A binder for CheW, a chemotaxis protein from Bacillaceae, faces a site of mixed chemistry. Hydrophobic side chains lie among charged and polar groups on strands, loops and short helical stretches. The challenge is to cover the oily parts without leaving polar groups buried and unpaired.

Target sequence: MESKKLVIFESSKEEYGISVEHVISIEKLSALTVLPEMPAYLKGVMKVRNELIPVLDTKRILFSDNLTVTDKTRLIVVQTSSISAGLLVEDAKEILDVQPEAMQELSMLAQHSTPYIKAMVNLESRLIAVLDPYTLIMNLANITEIEEAVEKHKATN

Starting minibinder, 85 residues: NKYLFDEEEFERELENDGGDPRFRFRLRRGDLKSVKFGMALMLQEIIVRLKKHAKKISGEEREKILKEIRFFEEMRDKLIDMIEQ

Backbone model:
């Protein structure tokens, strides 16, 4: 019915999308404070608009392989109902306006197998998995520990 | 398909990192074809689950599920074609 605007990013030569409604900003990686004894996907915390947010290695989360920082590396700052976080990606390429005919939302049954994927986009030369950033982040095994570490860091700095 | 039914390796992957072991298992094999193959297997699992559900329902709800199945079947087939290039 209505088109949907997605921020498109690349990881491991595959394309992924995040609905712009979840995106606060897209930033270059800047001064990063590394927290000790945290999971490998937590790169550290970064100050964005006077808020400290966790910076999460999206390649590590999706493929268990660390992201190599380059000039194309971007931080997609997302806000969910419970947390703001930065998703570190290899390249944030564009904002794409996707027509409904090219997109299929996953039903609850389909999402049961892949809870963080909310839709698929099938274009002639492009296949894009649309991620739900809330589900992606909240299904991380250590998310409670990360939230606590970020709050403790804010209290002492 | 050997990769589809290696349950011991699949369980090890699940224990080691969290997340979807099917994607991590594909990446350990280490190439772009492995990532696309993992996506195709994910779509196949979804298709099978939706077909089973469609047998239990009727009417407009069934029609929506059948459209979802056709979309994913087309996408899966496209992924397989890309792998064979």
């Amino acid at each position: 019915m209505e088109s949907k605007k997605l921020v498109i990013f690349e990881s491991s030569k595959e394309e992924y999308g995040i609905s712009v409604e979840h995106v606060i900003s897209i930033e270059k990686l800047s001064a990063l404070t590394v927290l000790p004894e945290m999971p490998a996907y937590l790169k550290g915390v970064m100050k964005v608009r006077n808020e400290l947010i966790p910076v999460l290695d999206t390649k590590r989360i999706l493929f268990s392989d660390n992201l190599t920082v380059t000039d194309k590396t971007r931080l997609i700052v997302v806000q969910t109902s419970s947390i703001s976080a930065g998703l570190l990606v290899e390249d944030a390429k564009e904002i794409l306006d996707v027509q409904p005919e090219a997109m299929q939302e996953l039903s609850m049954l389909a999402q049961h197998s892949t809870p963080y994927i909310k839709a698929m986009v099938n274009l002639e030369s492009r296949l894009i998995a649309v991620l739900d950033p809330y589900t992606l982040i909240m299904n991380l095994a250590n998310i409670t520990e990360i939230e606590e570490a970020v709050e403790k860091h804010k209290a002492t700095n | 398909n050997k990769y589809l039914f290696d349950e011991e390796e699949f369980e090890r992957e699940l224990e080691n990192d969290g997340g979807d072991p099917r994607f991590r298992f594909r990446l350990r094999r280490g190439d772009l074809k492995s990532v696309k193959f993992g996506m195709a297997l994910m779509l196949q699992e979804i298709i099978v689950r939706l077909k089973k559900h469609a047998k239990k329902i009727s009417g407009e709800e069934r029609e929506k599920i059948l459209k979802e199945i056709r979309f994913f079947e087309e996408m899966r087939d496209k992924l397989i074609d890309m792998i064979e290039q």

All structures here are computed rather than measured, as are the binding changes, which express how a predictive model rates each interface. Each candidate makes substitutions in the current lead, the best binder so far, and is compared with it.

## Candidate 1

Problem: What does Val35Pro, in the binder's third helix, do to the starting design?

Solution: Predicted binding is stronger, and this becomes the current lead. The starting design cannot be placed reliably on CheW, whereas Pro35 rests against target Ser12, Glu14 and Phe63. Proline's compact ring may suit this spot, though there are no earlier contacts to compare.

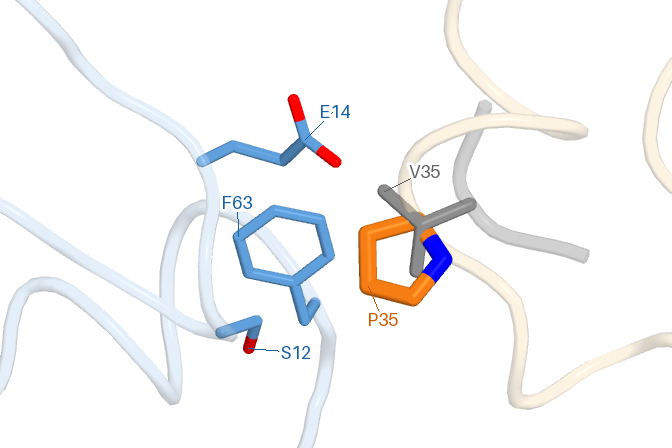
Val35Pro, with the old side chain gray, the new one orange, and target Ser12, Glu14 and Phe63 blue. Throughout, dashed lines are the polar contacts of just the one model drawn; the discussion ignores those that don't recur across predictions.

## Candidate 2

Problem: How does the binder fare with Arg22Glu in helix 2 and Lys78Asn in helix 4?

Solution: It ranks worse, so the lead stays. In the lead, Arg22 grazes target Ser113 and Thr114, while Lys78 hydrogen-bonds to target Asn122 and the backbone of Leu123 and Glu124. The candidate has no dependable placement, and neither substitution can be singled out as the cause.

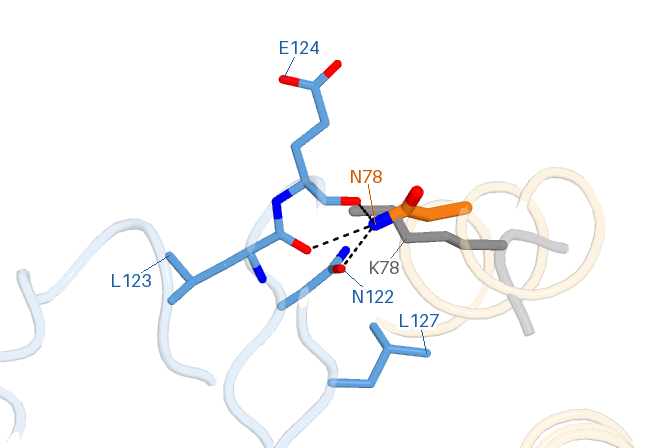
Lys78Asn beside target Asn122, Leu123, Glu124 and Leu127.

## Candidate 3

Problem: What follows from Arg12Lys in helix 1, with Phe72Leu and Glu74Asp in helix 4?

Solution: Together they are predicted to strengthen binding, and all are kept. Leu72 retains phenylalanine's contacts with target Leu106 and Met120 but gives up Gln104. Binder position 12 has no lasting contact, and position 74 still only brushes target Asn122. Binder Arg49 and Glu68 gain packing against target Leu109 and Ser107, respectively, so the helices may settle more snugly.

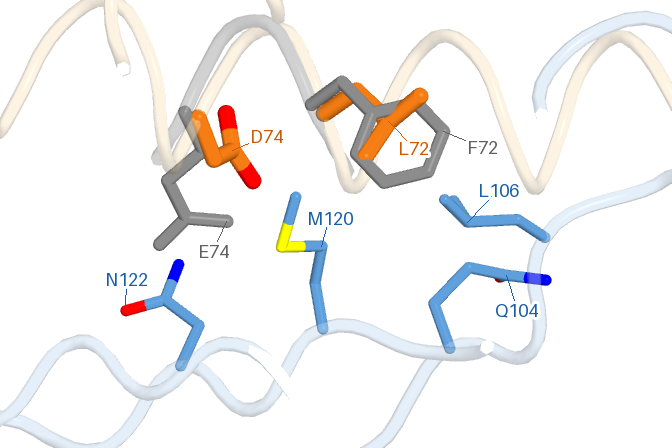
Phe72Leu and Glu74Asp with target Gln104, Leu106, Met120 and Asn122.

## Candidate 4

Problem: Does Lys67Gln, which removes a positive charge from helix 4, alter predicted binding?

Solution: It is essentially unchanged, and Lys67 stays. Either side chain only skims target Gln104, suggesting that this charge contributes little to the interface.

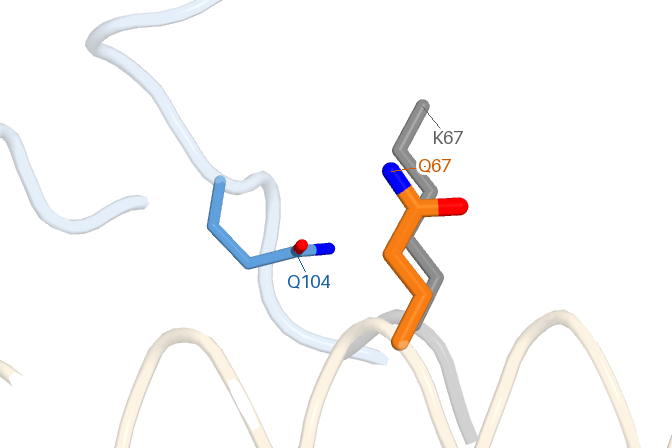
Lys67Gln near target Gln104.

## Candidate 5

Problem: What happens when Lys78Asn is paired with the loop substitution Asn16Asp?

Solution: Predicted binding is weaker, and the pair is dropped. Lys78 hydrogen-bonds to target Asn122 and lies against Leu127; Asn78 instead bonds to the backbone of target Glu124. Binder position 16 has no steady partner either way. The lost contacts could matter, but so could the added negative charge.

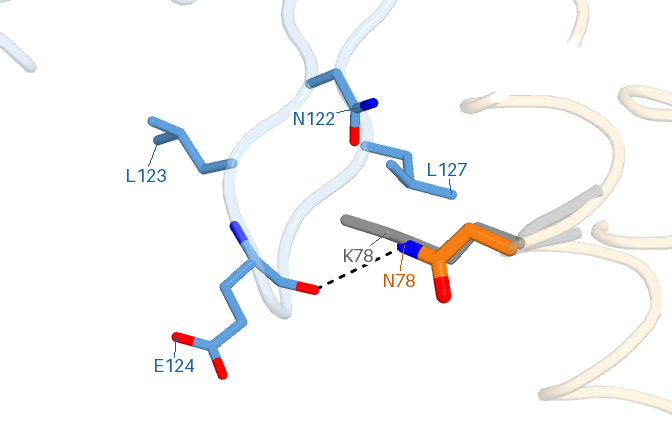
Lys78Asn with target Asn122, Leu123, Glu124 and Leu127.

## Candidate 6

Problem: What is the effect of Glu68Ser in helix 4?

Solution: It is predicted to weaken binding, so Glu68 remains. The glutamate lies along target Gln104, Leu106 and Ser107, hydrogen-bonding to both the side chain and backbone of Ser107. Serine contacts only Gln104, where it forms a hydrogen bond, and binder Arg49 loses its packing with target Leu109. Serine is probably too short to hold the target loop.

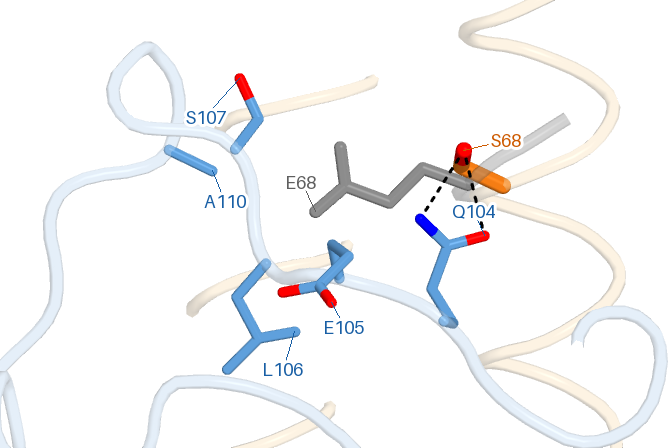
Glu68Ser beside target Gln104, Leu106 and Ser107.

## Candidate 7

Problem: How do Pro35Met and His53Phe, both in helix 3, compare with the lead?

Solution: They rank far worse and are discarded. Pro35 sits against target Ser12, Glu14 and Phe63, whereas methionine scarcely meets the first two. Binder position 53 contacts target Leu109 with either ring. This hints that a long, flexible side chain fits position 35 poorly, although Phe53 may share responsibility.

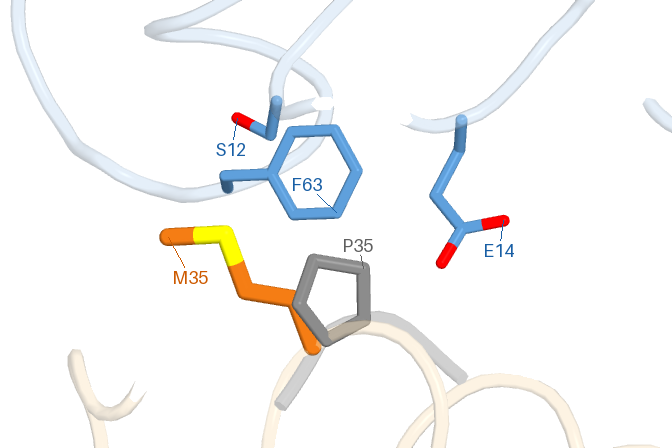
Pro35Met with target Ser12, Glu14 and Phe63.

## Candidate 8

Problem: What does Glu68Asp, an exchange of one acidic side chain for another, do?

Solution: Predicted binding is far weaker, and the lead stands. Glu68 makes hydrogen bonds to target Ser107, but with aspartate the binder has no reliable position. Since the charge is the same and the side chain is one methylene shorter, reach and geometry appear to matter here.

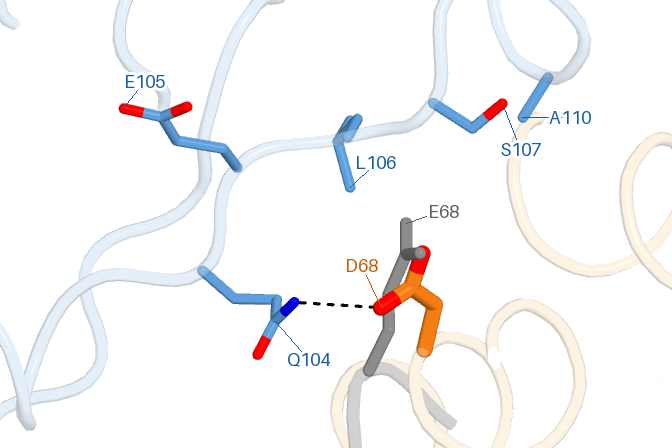
Glu68Asp near target Gln104, Leu106 and Ser107.

## Candidate 9

Problem: What comes of Gly30Val in a loop and Leu79Ala in helix 4?

Solution: The candidate ranks better and becomes the current lead. Ala79 only grazes target Leu127, which leucine pressed against, and binder position 30 has no stable contact before or after. Binder Pro35 gains target Lys13, while binder Met42 loses target Thr114. These contacts do not readily explain the gain.

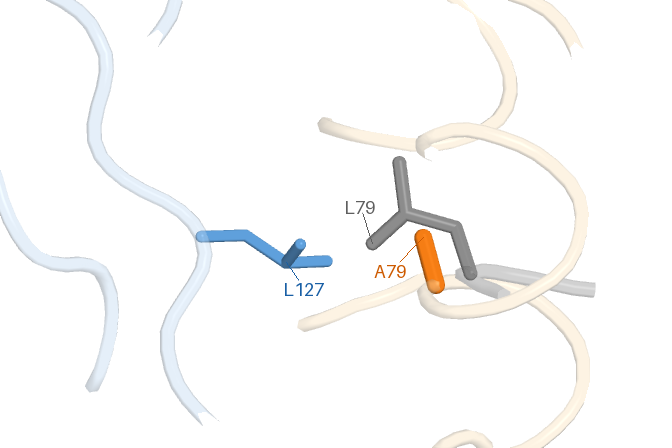
Leu79Ala beside target Leu127.

## Candidate 10

Problem: How does the binder respond to Lys36Leu and Leu50Tyr in helix 3, plus Phe71Trp in helix 4?

Solution: Predicted binding weakens sharply, and none is kept. In the lead, Lys36 forms a salt bridge with target Glu14, Leu50 meets target Leu109 and Ala110, and Phe71 covers target Ala102, Met103, Gln104, Met120 and Asn122. The candidate cannot be placed with confidence. Losing the charge pair or crowding the interface with larger rings could each be responsible.

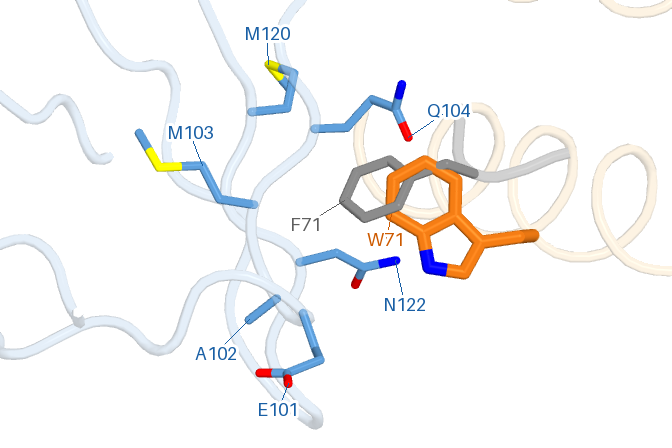
Phe71Trp among target Ala102, Met103, Gln104, Met120 and Asn122.

## Candidate 11

Problem: What do Lys36Asn and Met39Lys in helix 3 do alongside Lys78Tyr?

Solution: This combination ranks far worse and is set aside. Asn36 loses the salt bridge to target Glu14. Lys39 takes it up, but gives up methionine's contact with target Met120 and brings a charge near hydrophobic Leu127 and Ile128, which may be costly. Tyr78 trades the hydrogen bond to target Asn122 for backbone bonds at Glu124 and Ser125. The individual effects cannot be separated.

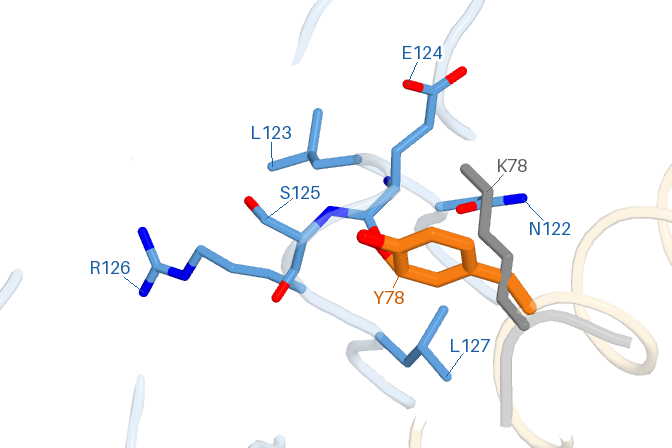
Lys78Tyr with target Asn122, Glu124, Ser125 and Leu127.

## Candidate 12

Problem: Where does Pro35Ala leave the design?

Solution: It ranks about level with the lead, which keeps Pro35. Alanine preserves the contact with target Lys13 and adds Glu14. A compact side chain may be enough at this stage, even without proline's ring.

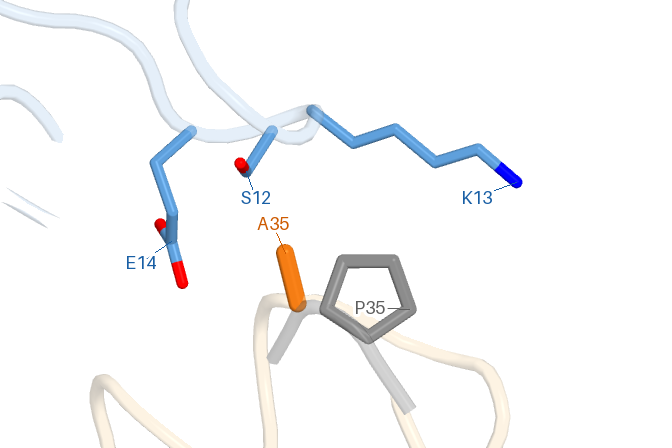
Pro35Ala beside target Ser12, Lys13 and Glu14.

## Candidate 13

Problem: What results from Met39Phe together with Glu68Leu?

Solution: The pair is predicted to weaken binding and is not retained. Binder position 39 moves from target Met120 to Leu127. Leu68 lies against target Gln104 and Leu106, but its hydrocarbon side chain cannot hydrogen-bond to Ser107. That loss is a plausible cause, consistent with the other substitutions at position 68, though Phe39 may contribute.

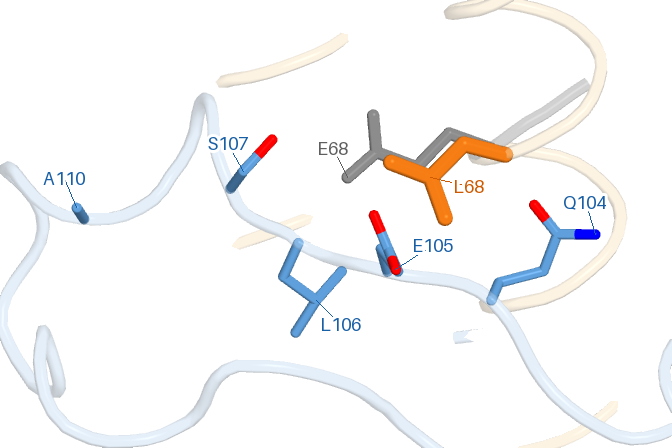
Glu68Leu with target Gln104, Leu106 and Ser107.

## Candidate 14

Problem: How do Phe71Asn and Ala79Val, both in helix 4, affect the ranking?

Solution: It falls steeply, so the lead is unchanged. Of the broad target patch under Phe71, asparagine touches only Gln104. Val79 packs against target Leu127, but the binder shifts, and its Arg49 and Glu68 lose packing with target Leu109 and Ser107. A small polar amide may suit this partly oily patch poorly, though its effect is not isolated.

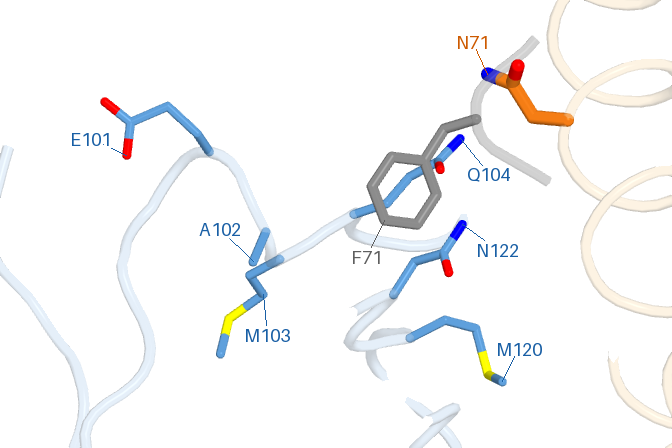
Phe71Asn among target Ala102, Met103, Gln104, Met120 and Asn122.

## Candidate 15

Problem: What happens with Glu45Arg in helix 3 and Phe71Met?

Solution: Predicted binding holds roughly steady, and neither is adopted. Arg45 lacks glutamate's hydrogen bond to target Ser113, and Met71 retains only target Gln104. The binder shifts, bringing its Tyr3 against target Pro115 and Asn139 and giving its Met39 a backbone hydrogen bond to target Glu14. These gains may offset the losses.

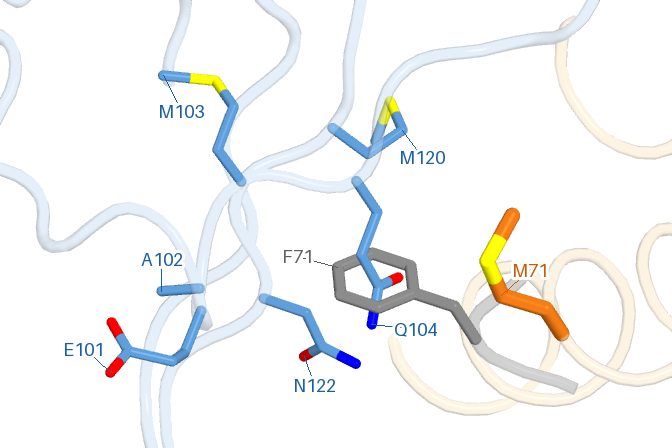
Phe71Met near target Ala102, Met103, Gln104, Met120 and Asn122.

## Candidate 16

Problem: What is the combined effect of Arg49Glu in helix 3 with Glu68Asp and Met75His in helix 4?

Solution: Predicted binding is much weaker, and all are dropped. In the lead, Arg49 rests on target Leu109 and His112, and Met75 on target Met120, Asn122 and Leu127. The candidate has no trustworthy placement. Glu68Asp alone did the same to an earlier lead, so this says little about the other two substitutions.

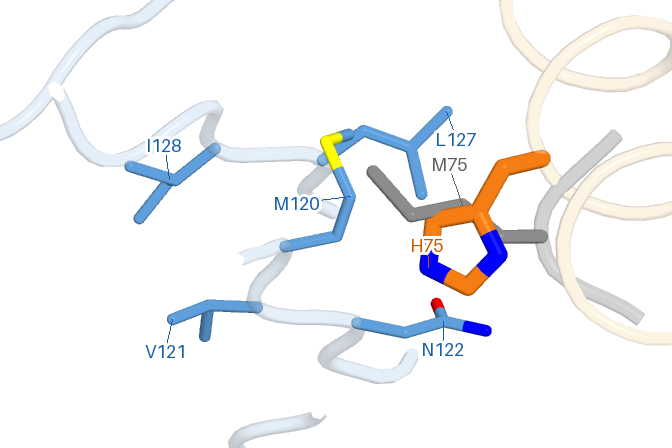
Met75His with target Met120, Val121, Asn122, Leu127 and Ile128.

## Candidate 17

Problem: How does Phe71Ile fare on its own?

Solution: It ranks about the same, and Phe71 stays. Isoleucine keeps only target Gln104 from the ring's patch, but the binder shifts and its Met39 gains contacts with target Glu14 and Tyr16. Taken with the methionine result, this suggests that a nonaromatic hydrophobic residue can serve, in a different binding arrangement.

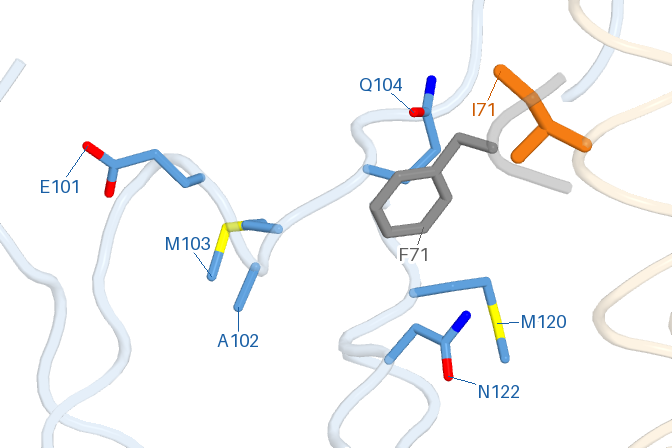
Phe71Ile among target Ala102, Met103, Gln104, Met120 and Asn122.

## Candidate 18

Problem: What does Lys78Asn do on its own?

Solution: Predicted binding is stronger, and the substitution is kept. Asn78 preserves lysine's hydrogen bonds to target Asn122 and the Leu123 backbone, stays against Leu127, and adds a bond to the Glu124 backbone. Binder Met75 gains target Val121, while binder Asp74 loses its bond to target Asn122. An amide, able to donate and accept hydrogen bonds, may match this turn well. Candidates 2 and 5 carried other substitutions and came from earlier leads, either of which could explain their poorer ranking.

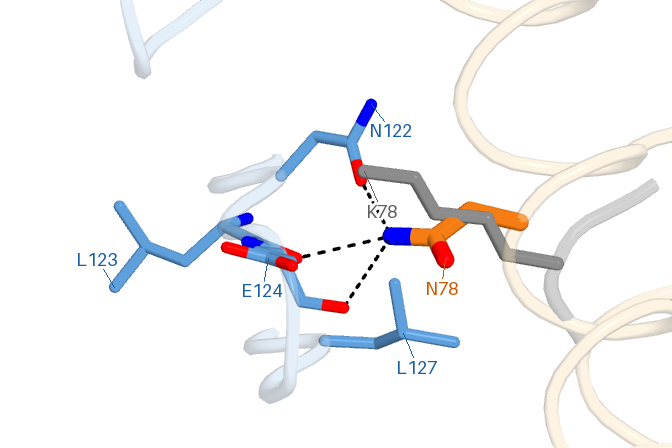
Lys78Asn alongside target Asn122, Leu123, Glu124 and Leu127.

## What CheW asks of a binder

Candidate 18 is the best design overall, with far stronger predicted binding than the start and a confidently modelled interface. It carries Arg12Lys, Gly30Val, Val35Pro, Phe72Leu, Glu74Asp, Lys78Asn and Leu79Ala.

Final sequence: NKYLFDEEEFEKELENDGGDPRFRFRLRRVDLKSPKFGMALMLQEIIVRLKKHAKKISGEEREKILKEIRFLEDMRDNAIDMIEQ

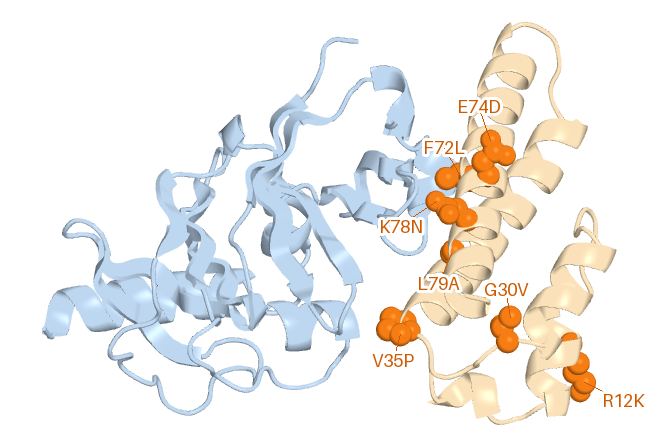
The final complex, with the target pale blue, the binder pale orange, and side chains that differ from the start as orange spheres.

The predictions favor a hydrophobic face on binder helices 3 and 4. Binder Met39, Met42, Leu43, Leu72, Met75 and Met82 cover the region around target Met120 and Leu127, while binder Ile46, Arg49, Leu50 and His53 meet target Leu109 or Ala110. Several of these roles rest on the modelled structure alone. At binder position 71, phenylalanine covers a broad patch, and isoleucine or methionine appears tolerated.

Around that face, the predictions favor glutamate at binder position 68 to reach target Ser107, asparagine at 78 for target Asn122 and the neighboring backbone, and a compact proline or alanine at 35. They also support keeping binder Lys36 paired with target Glu14, although it is never varied alone.

The clearest thing to avoid is shortening binder Glu68, even with its charge intact. Leucine at 68, methionine at 35, lysine at 39, and asparagine or tryptophan at 71 also look unfavorable, with less certainty because each comes with other substitutions.